The starting design is a 78-residue minibinder that lays its first and third helices against a largely helical surface of an AraC family transcriptional regulator from Sphingobacteriaceae. All structures and effects described here come from computation, not from experiment.

The target sequence, which may be a single domain of the protein, is: MLKAAKILEEQMTQKFPGVNALATSVQVSPSKLKRDFKKEHGLTPLEYFRTRQIIYITGMLNGRQKTIKELAMMLGFKKISAFSVWYRKISGTDII

The starting binder sequence is: QHFTRAEQDAALALIVRNRRAMKRRPHRRAINRLIRRFRRGGITALALVRFSTRNIFRGRALDEGEEEDADEDEDEDQ

Structure prediction before any mutation:
Amino acid sequence: MLKAAKILEEQMTQKFPGVNALATSVQVSPSKLKRDFKKEHGLTPLEYFRTRQIIYITGMLNGRQKTIKELAMMLGFKKISAFSVWYRKISGTDII
Amino acid sequence: QHFTRAEQDAALALIVRNRRAMKRRPHRRAINRLIRRFRRGGITALALVRFSTRNIFRGRALDEGEEEDADEDEDEDQ
Repeated sequence: MLKAAKILEEQMTQKFPGVNALATSVQVSPSKLKRDFKKEHGLTPLEYFRTRQIIYITGMLNGRQKTIKELAMMLGFKKISAFSVWYRKISGTDII
Repeated sequence: QHFTRAEQDAALALIVRNRRAMKRRPHRRAINRLIRRFRRGGITALALVRFSTRNIFRGRALDEGEEEDADEDEDEDQ
């Protein structure tokens, strides 16, 4: 499962690759991937991916390394407002 | 798996902001326990954020290619 987590970490600024594609990449069935990933990390692959994204976003904003606009565009949002709503929904607090 | 110091700091800052927004004292106390476990190395930055946010797995009209099972958001109190 370390390889699967590494793949998600490397792709956290892109779309979630999908459980089937991730399972293929690490040469296990989708059922085994979901079971073993949750057993090892306590999260589904999607939960892991989203949590990594929000940590990354928060770190970039707090460190002033990227603007809100840059992060929204990187993550594929067409409008900053949509990104802000998404961030608040996931993090539980407004984007700074 | 390991997290950089910057990632650990970001996770903690996020949770502190969420704790500040909580209206109920038991919810804040539960988050304080999670923070203590995190500082002692008993849980990862990942677990800290996951357990203190309930919306991270939701919807997502802006997301696509999601092929997760339907096992989400069953014990909910919004």

On the binder's third helix, L46 and V49 meet at target T51, while R50 forms a salt bridge with target E47. The first helix runs past target I54, I55 and T58, and its E7 pairs with target R52, against which binder F3 also rests. The binder's acidic tail reaches target F16, L46 and R50. Every substitution below is in the binder, and each mutant is built on and compared with the running best, initially this design.

The pair F3Y and L46Q is predicted to render the binder less sticky toward the target. Originally, F3 leans on target R52 from the N-terminal loop and L46 nestles among target L43, Y48 and T51, but the mutant cannot be placed reliably. Both substitutions add polarity where the packing side chains were nonpolar, so either could be responsible.

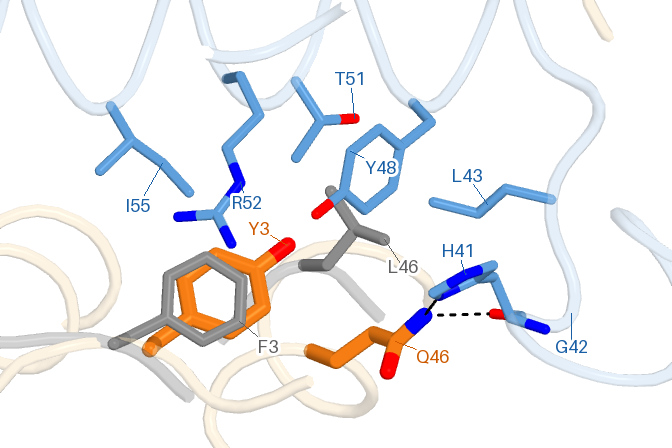
L46Q and F3Y near target L43, Y48, T51 and R52, with old side chains in gray, new ones in orange and target residues in blue. Each close-up shows one of several predicted models, with close polar atoms joined by dashes; the text counts only contacts that most of the models share.

Swap in D63A and G65D and the binder is expected to bind much like the running best. Position 63, on the third helix, makes no lasting contact as either residue, and the new loop aspartate only grazes target T44. The pose shifts, but the starting design is retained.

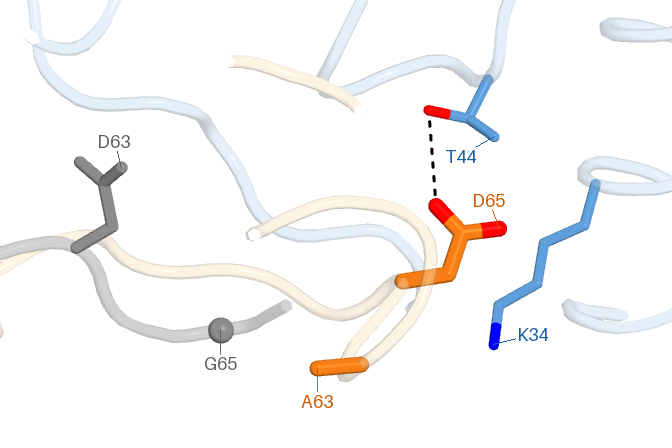
G65D and D63A near target K34 and T44, with the old binder laid onto the new pose.

For this binder, combining F3L, E7Q and E68L hinders predicted binding. F3 and E7 both engage target R52, and tail residue E68 hydrogen-bonds to the backbone of target L46. The mutant has no dependable pose. Losing a ring, a salt bridge and a hydrogen bond could explain this, although their shares cannot be separated.

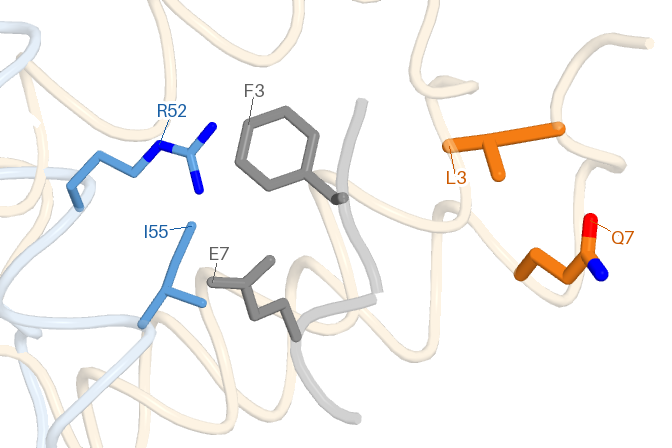
F3L and E7Q beside target R52 and I55, with the mutant laid onto the earlier design's pose.

Together, R17Q, N18S and F57Q leave the modelled binder about as sticky as before. On the first helix, Q17 keeps target T93 but lets go of I96, and S18 loses the hydrogen bond to the backbone of target S91. On the third, Q57 exchanges packing against target E47 for a hydrogen bond to the backbone of target K89. The binder shifts and loses its salt bridge to target R52, so the contacts do not readily explain the even result.

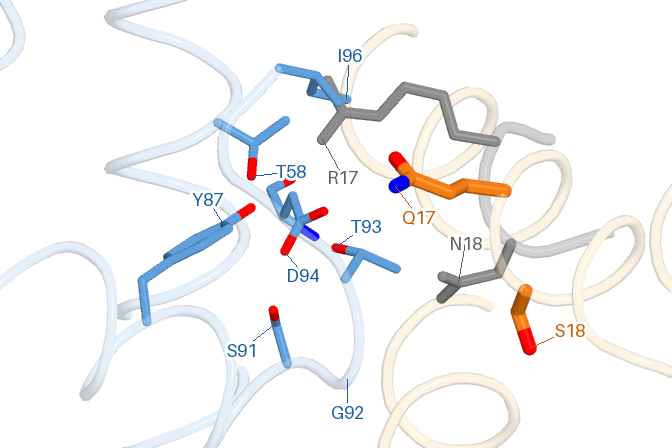
R17Q and N18S near target S91, T93 and I96.

With Q1F and D63W swapped in, the design ends up a weaker binder in the prediction, with no well-defined pose. Phenylalanine cannot reproduce the hydrogen bond from the terminal Q1 to target H41. D63 has no steady contact to lose, though a bulky tryptophan there might disturb the binder itself.

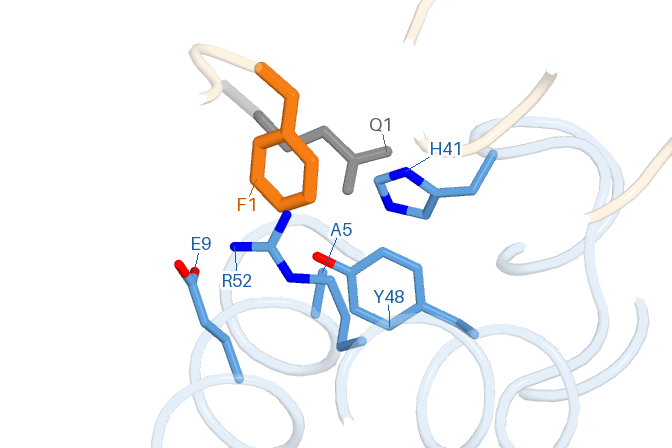
Q1F near target E9, H41 and Y48.

The combination of L14M and N18M hinders computed binding. In the running best, these first-helix residues rest on target I54 and hydrogen-bond to the backbone of target S91, respectively. The mutant finds no reliable placement, perhaps because two flexible methionines fit this surface less well.

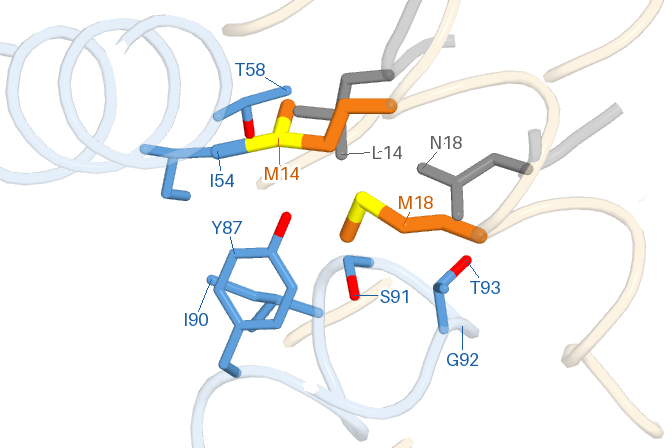
L14M and N18M near target I54, Y87 and S91.

The set Q1M, E67Y and E68F renders the binder neither noticeably more nor less sticky in the model. M1 gives up the bond to target H41, Y67 gains contacts with target F77 and W86, and position 68 moves from target F16 and L46 to K15 as the pose shifts. New aromatic packing in the tail may offset the lost hydrogen bonds. The starting design remains the running best.

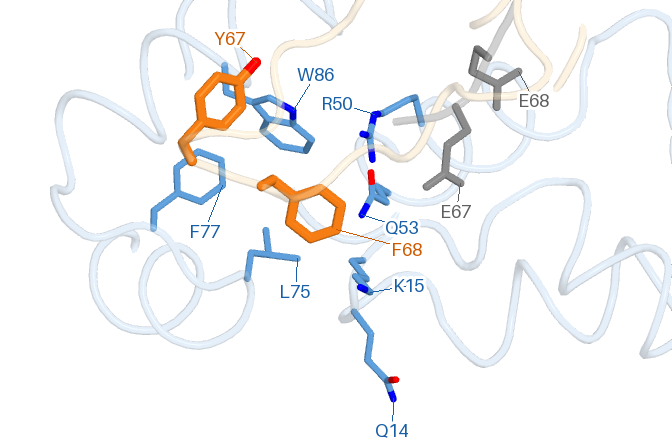
E68F and E67Y near target K15, F77 and W86, with the old binder laid onto the new pose.

Swap in L46A and A47V and the design ends up a far stronger predicted binder. Where L46 touched target L43, Y48 and T51, alanine rests on Y48, while V47 brushes target H41 and L43 from a previously unengaged position. The pose shifts, and binder H2 gains a backbone hydrogen bond to target R52. A smaller residue at 46 may let the third helix seat better, but the valine could also contribute. Both are carried forward.

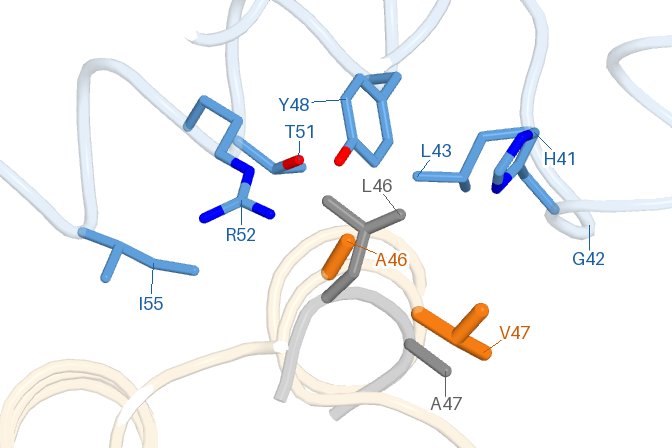
L46A and A47V near target H41, L43, Y48 and T51.

For this new running best, adding N18L, T53I and F57R helps predicted binding. L18 trades the hydrogen bond to target S91 for packing against target T93, and I53 stays on S91 as threonine did. F57 has no steady partner by this stage, whereas R57, in an adjusted pose, lies against target G92 and hydrogen-bonds to the backbone of target K89 and I90. Arginine plausibly suits the exposed carbonyls at this helix end, though its effect is not isolated. All three substitutions are kept.

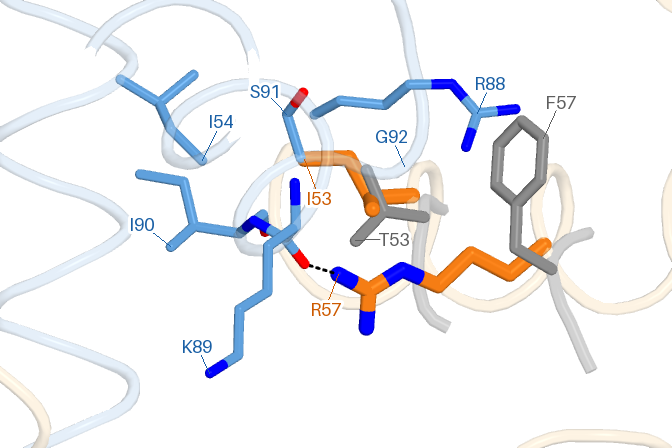
F57R and T53I near target K89, I90, S91 and G92.

In the prediction, E7D, A45L and D77L render the binder far less sticky, and no trustworthy pose emerges. Beforehand, E7 bridges to target R52, A45 just reaches target I55, and tail residue D77 bridges to target R50. Aspartate at 7 may be too short, leucine at 45 may crowd the interface, and leucine at 77 cannot form an ion pair.

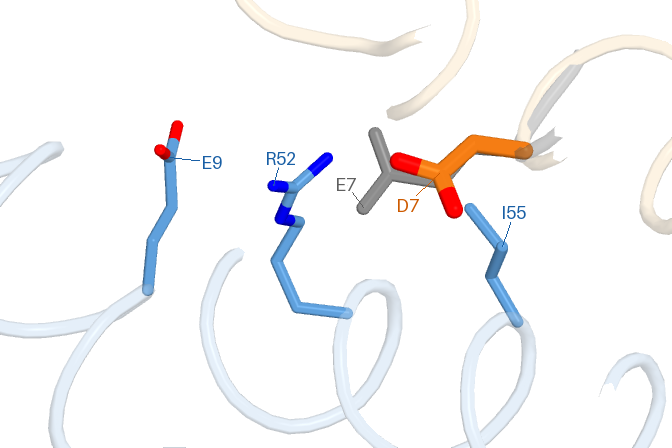
E7D beside target E9, R52 and I55.

Put in A46W and V49W and the result is expected to be a much weaker binder. In the running best, A46 sits against target Y48 and T51, and V49 against target T51 and I55. The mutant cannot be positioned with confidence, which suggests that this close-fitting face of the third helix has no room for two indole rings.

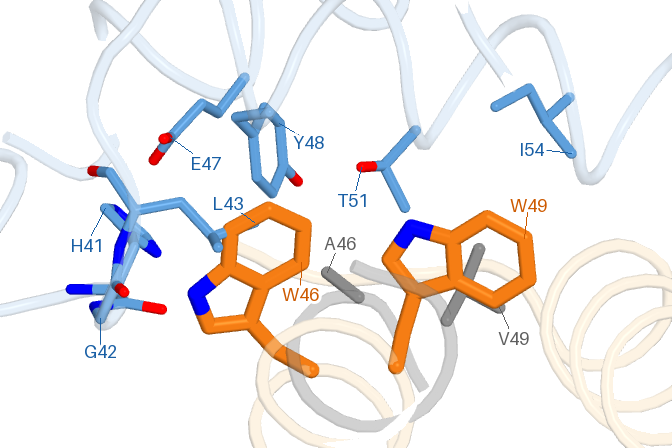
A46W and V49W near target L43, Y48 and T51, with the mutant laid onto the earlier design's pose.

For this binder, the trio E7D, L14R and V47A greatly hinders modelled binding and leaves the pose uncertain. It shortens the acid paired with target R52, puts a charge where L14 lightly meets target I54, T58 and Y87, and trims the valine beside target H41 and L43. Arginine seems ill suited to that mostly nonpolar patch, but any of the three may contribute.

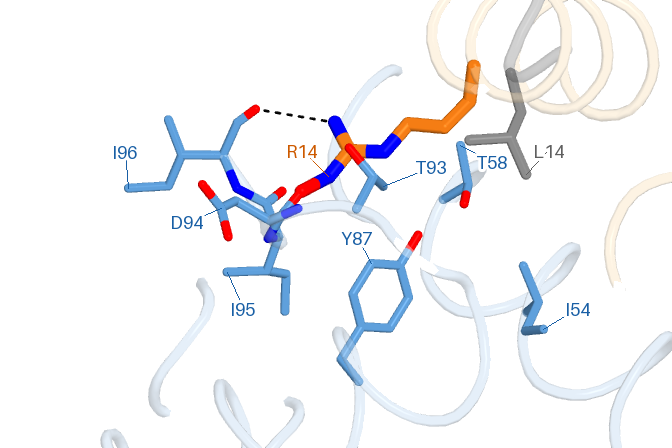
L14R near target I54, T58 and Y87.

F3L with R50M is computed to render the binder much less sticky. F3 covers target R52 and I55 at this point, and binder R50 lies along target L43 and E47, forming a salt bridge with the latter. The mutant has no settled pose. Methionine keeps much of arginine's length without its charge, a plausible cost, although losing the ring at 3 may matter as well.

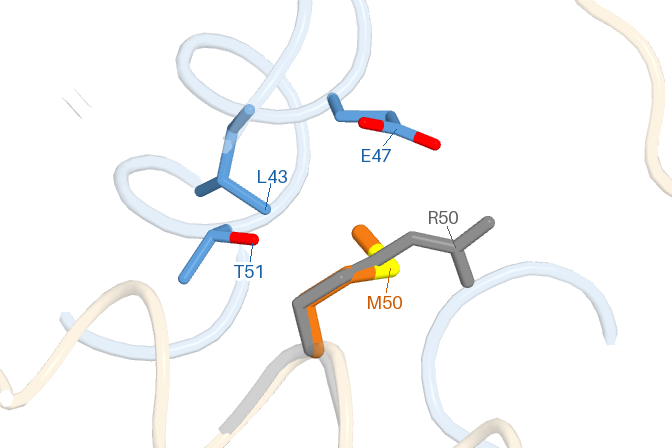
R50M beside target L43, E47 and T51.

Swap in R17H and A45P and the design ends up a stronger binder in the model. Histidine rests on target I96 as arginine did, proline skims target I55 as alanine did, and binder F3 loses its contact with I55. These contacts do not account for the gain, though proline might help define the start of the third helix. Both substitutions enter the running best.

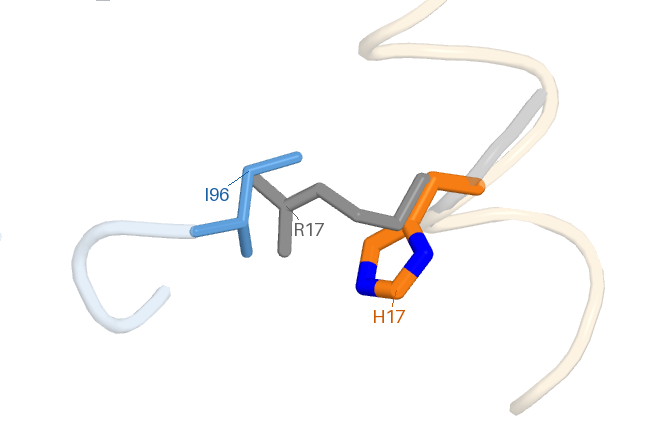
R17H beside target I96.

Introducing F3Q and R60H strongly hinders predicted binding. F3 now lies against target Y48 and R52, while R60, on the third helix, hydrogen-bonds to the backbone of target G92 despite the like charge of target R88 nearby. No reliable pose remains. Glutamine lacks the aromatic face and histidine lacks arginine's reach, and either loss may outweigh any relief of repulsion.

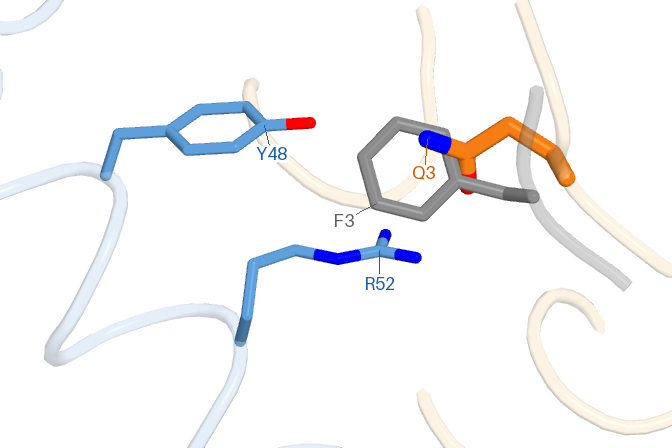
F3Q beside target Y48 and R52.

A13D and T44S leave the binder's expected stickiness essentially unchanged and are not adopted. Position 13, on the first helix, makes only glancing contact with target N62 as either residue, and loop position 44 has no steady partner before or after. Both appear peripheral enough to tolerate these changes.

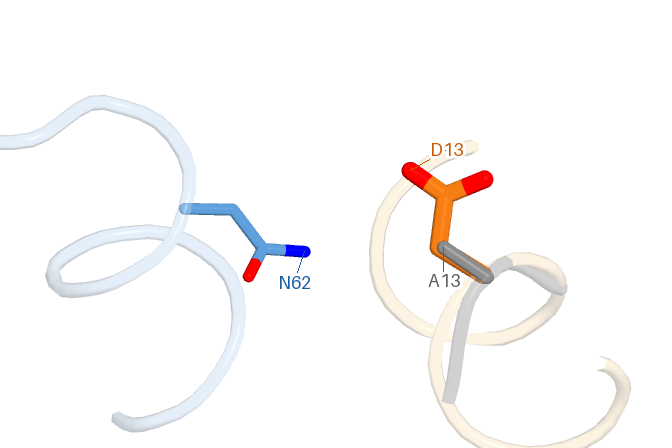
A13D beside target N62.

Swap in I15A and H17R and the mutant is predicted to bind about as well as the running best, which stays in place. Position 15 remains unengaged, while the restored arginine exchanges packing against target I96 for a hydrogen bond to the backbone of target D94. Elsewhere, contacts gained with target I54 and G92 may balance others lost with target Y48, T51 and I90.

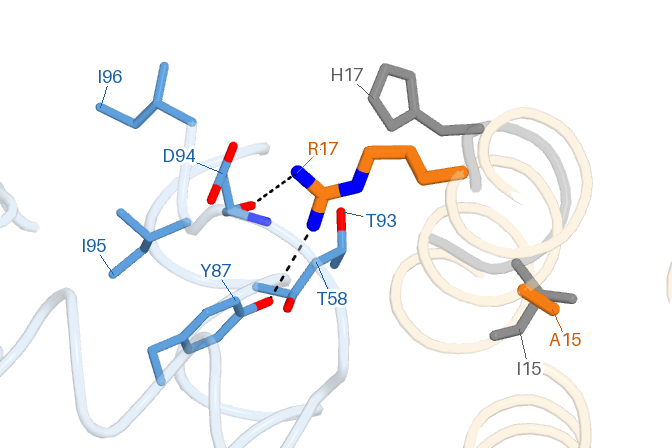
H17R and I15A near target T93, D94 and I96.

For this binder, H17R with N55V is roughly binding-neutral in the computation and is not kept. Here R17 preserves the packing against target I96 and adds hydrogen bonds to the backbone of target D94 and I96, while position 55 on the third helix has no steady contact either way. Since arginine returns twice without evident cost, the earlier gain may owe more to A45P than to R17H, although neither is tested alone.

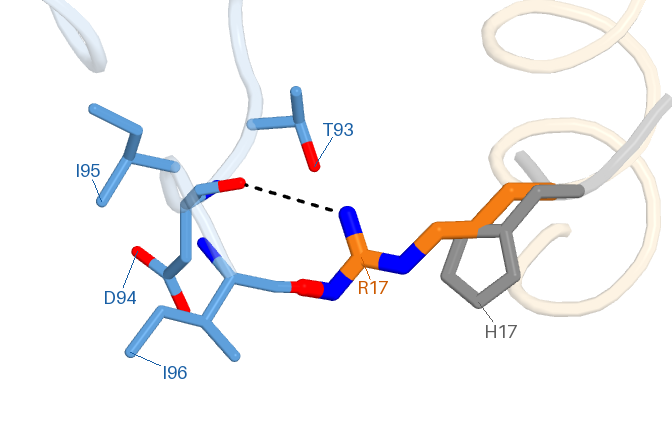
H17R near target D94, I95 and I96.

The best design overall carries R17H, N18L, A45P, L46A, A47V, T53I and F57R. Its interface is modelled with confidence, and it is predicted to bind far better than the starting design.

Its sequence is: QHFTRAEQDAALALIVHLRRAMKRRPHRRAINRLIRRFRRGGITPAVLVRFSIRNIRRGRALDEGEEEDADEDEDEDQ

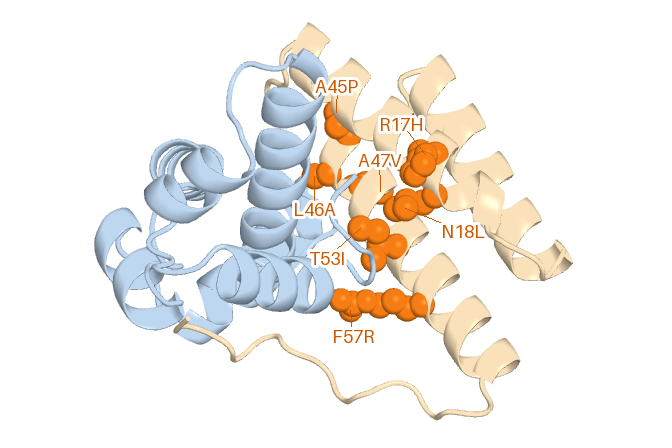
The whole final complex, with the target in pale blue, the binder in pale orange and side chains that differ from the start as orange spheres.

Against this target, the predictions favor a third helix that presents compact nonpolar side chains, A46 and V49, to target Y48, T51 and I55, with P45 and V47 alongside and F51 against target L43. Salt bridges flank this patch, from binder E7 to target R52 and from binder R50 to target E47. Binder F3 supplies a ring against target Y48 and R52, and every mutant replacing it fares worse, though always with other substitutions present. Around target K89 to T93, the favored arrangement combines nonpolar packing from binder L18 and I53 with long hydrogen-bond donors, R57 and R60, that reach the target's backbone. Binder position 17 accepts histidine or arginine. On the evidence of combined substitutions, the predictions argue against great bulk at binder positions 46 and 49, a shorter acid at 7, a positive charge at 14, and giving up the arginine at 50 or 60.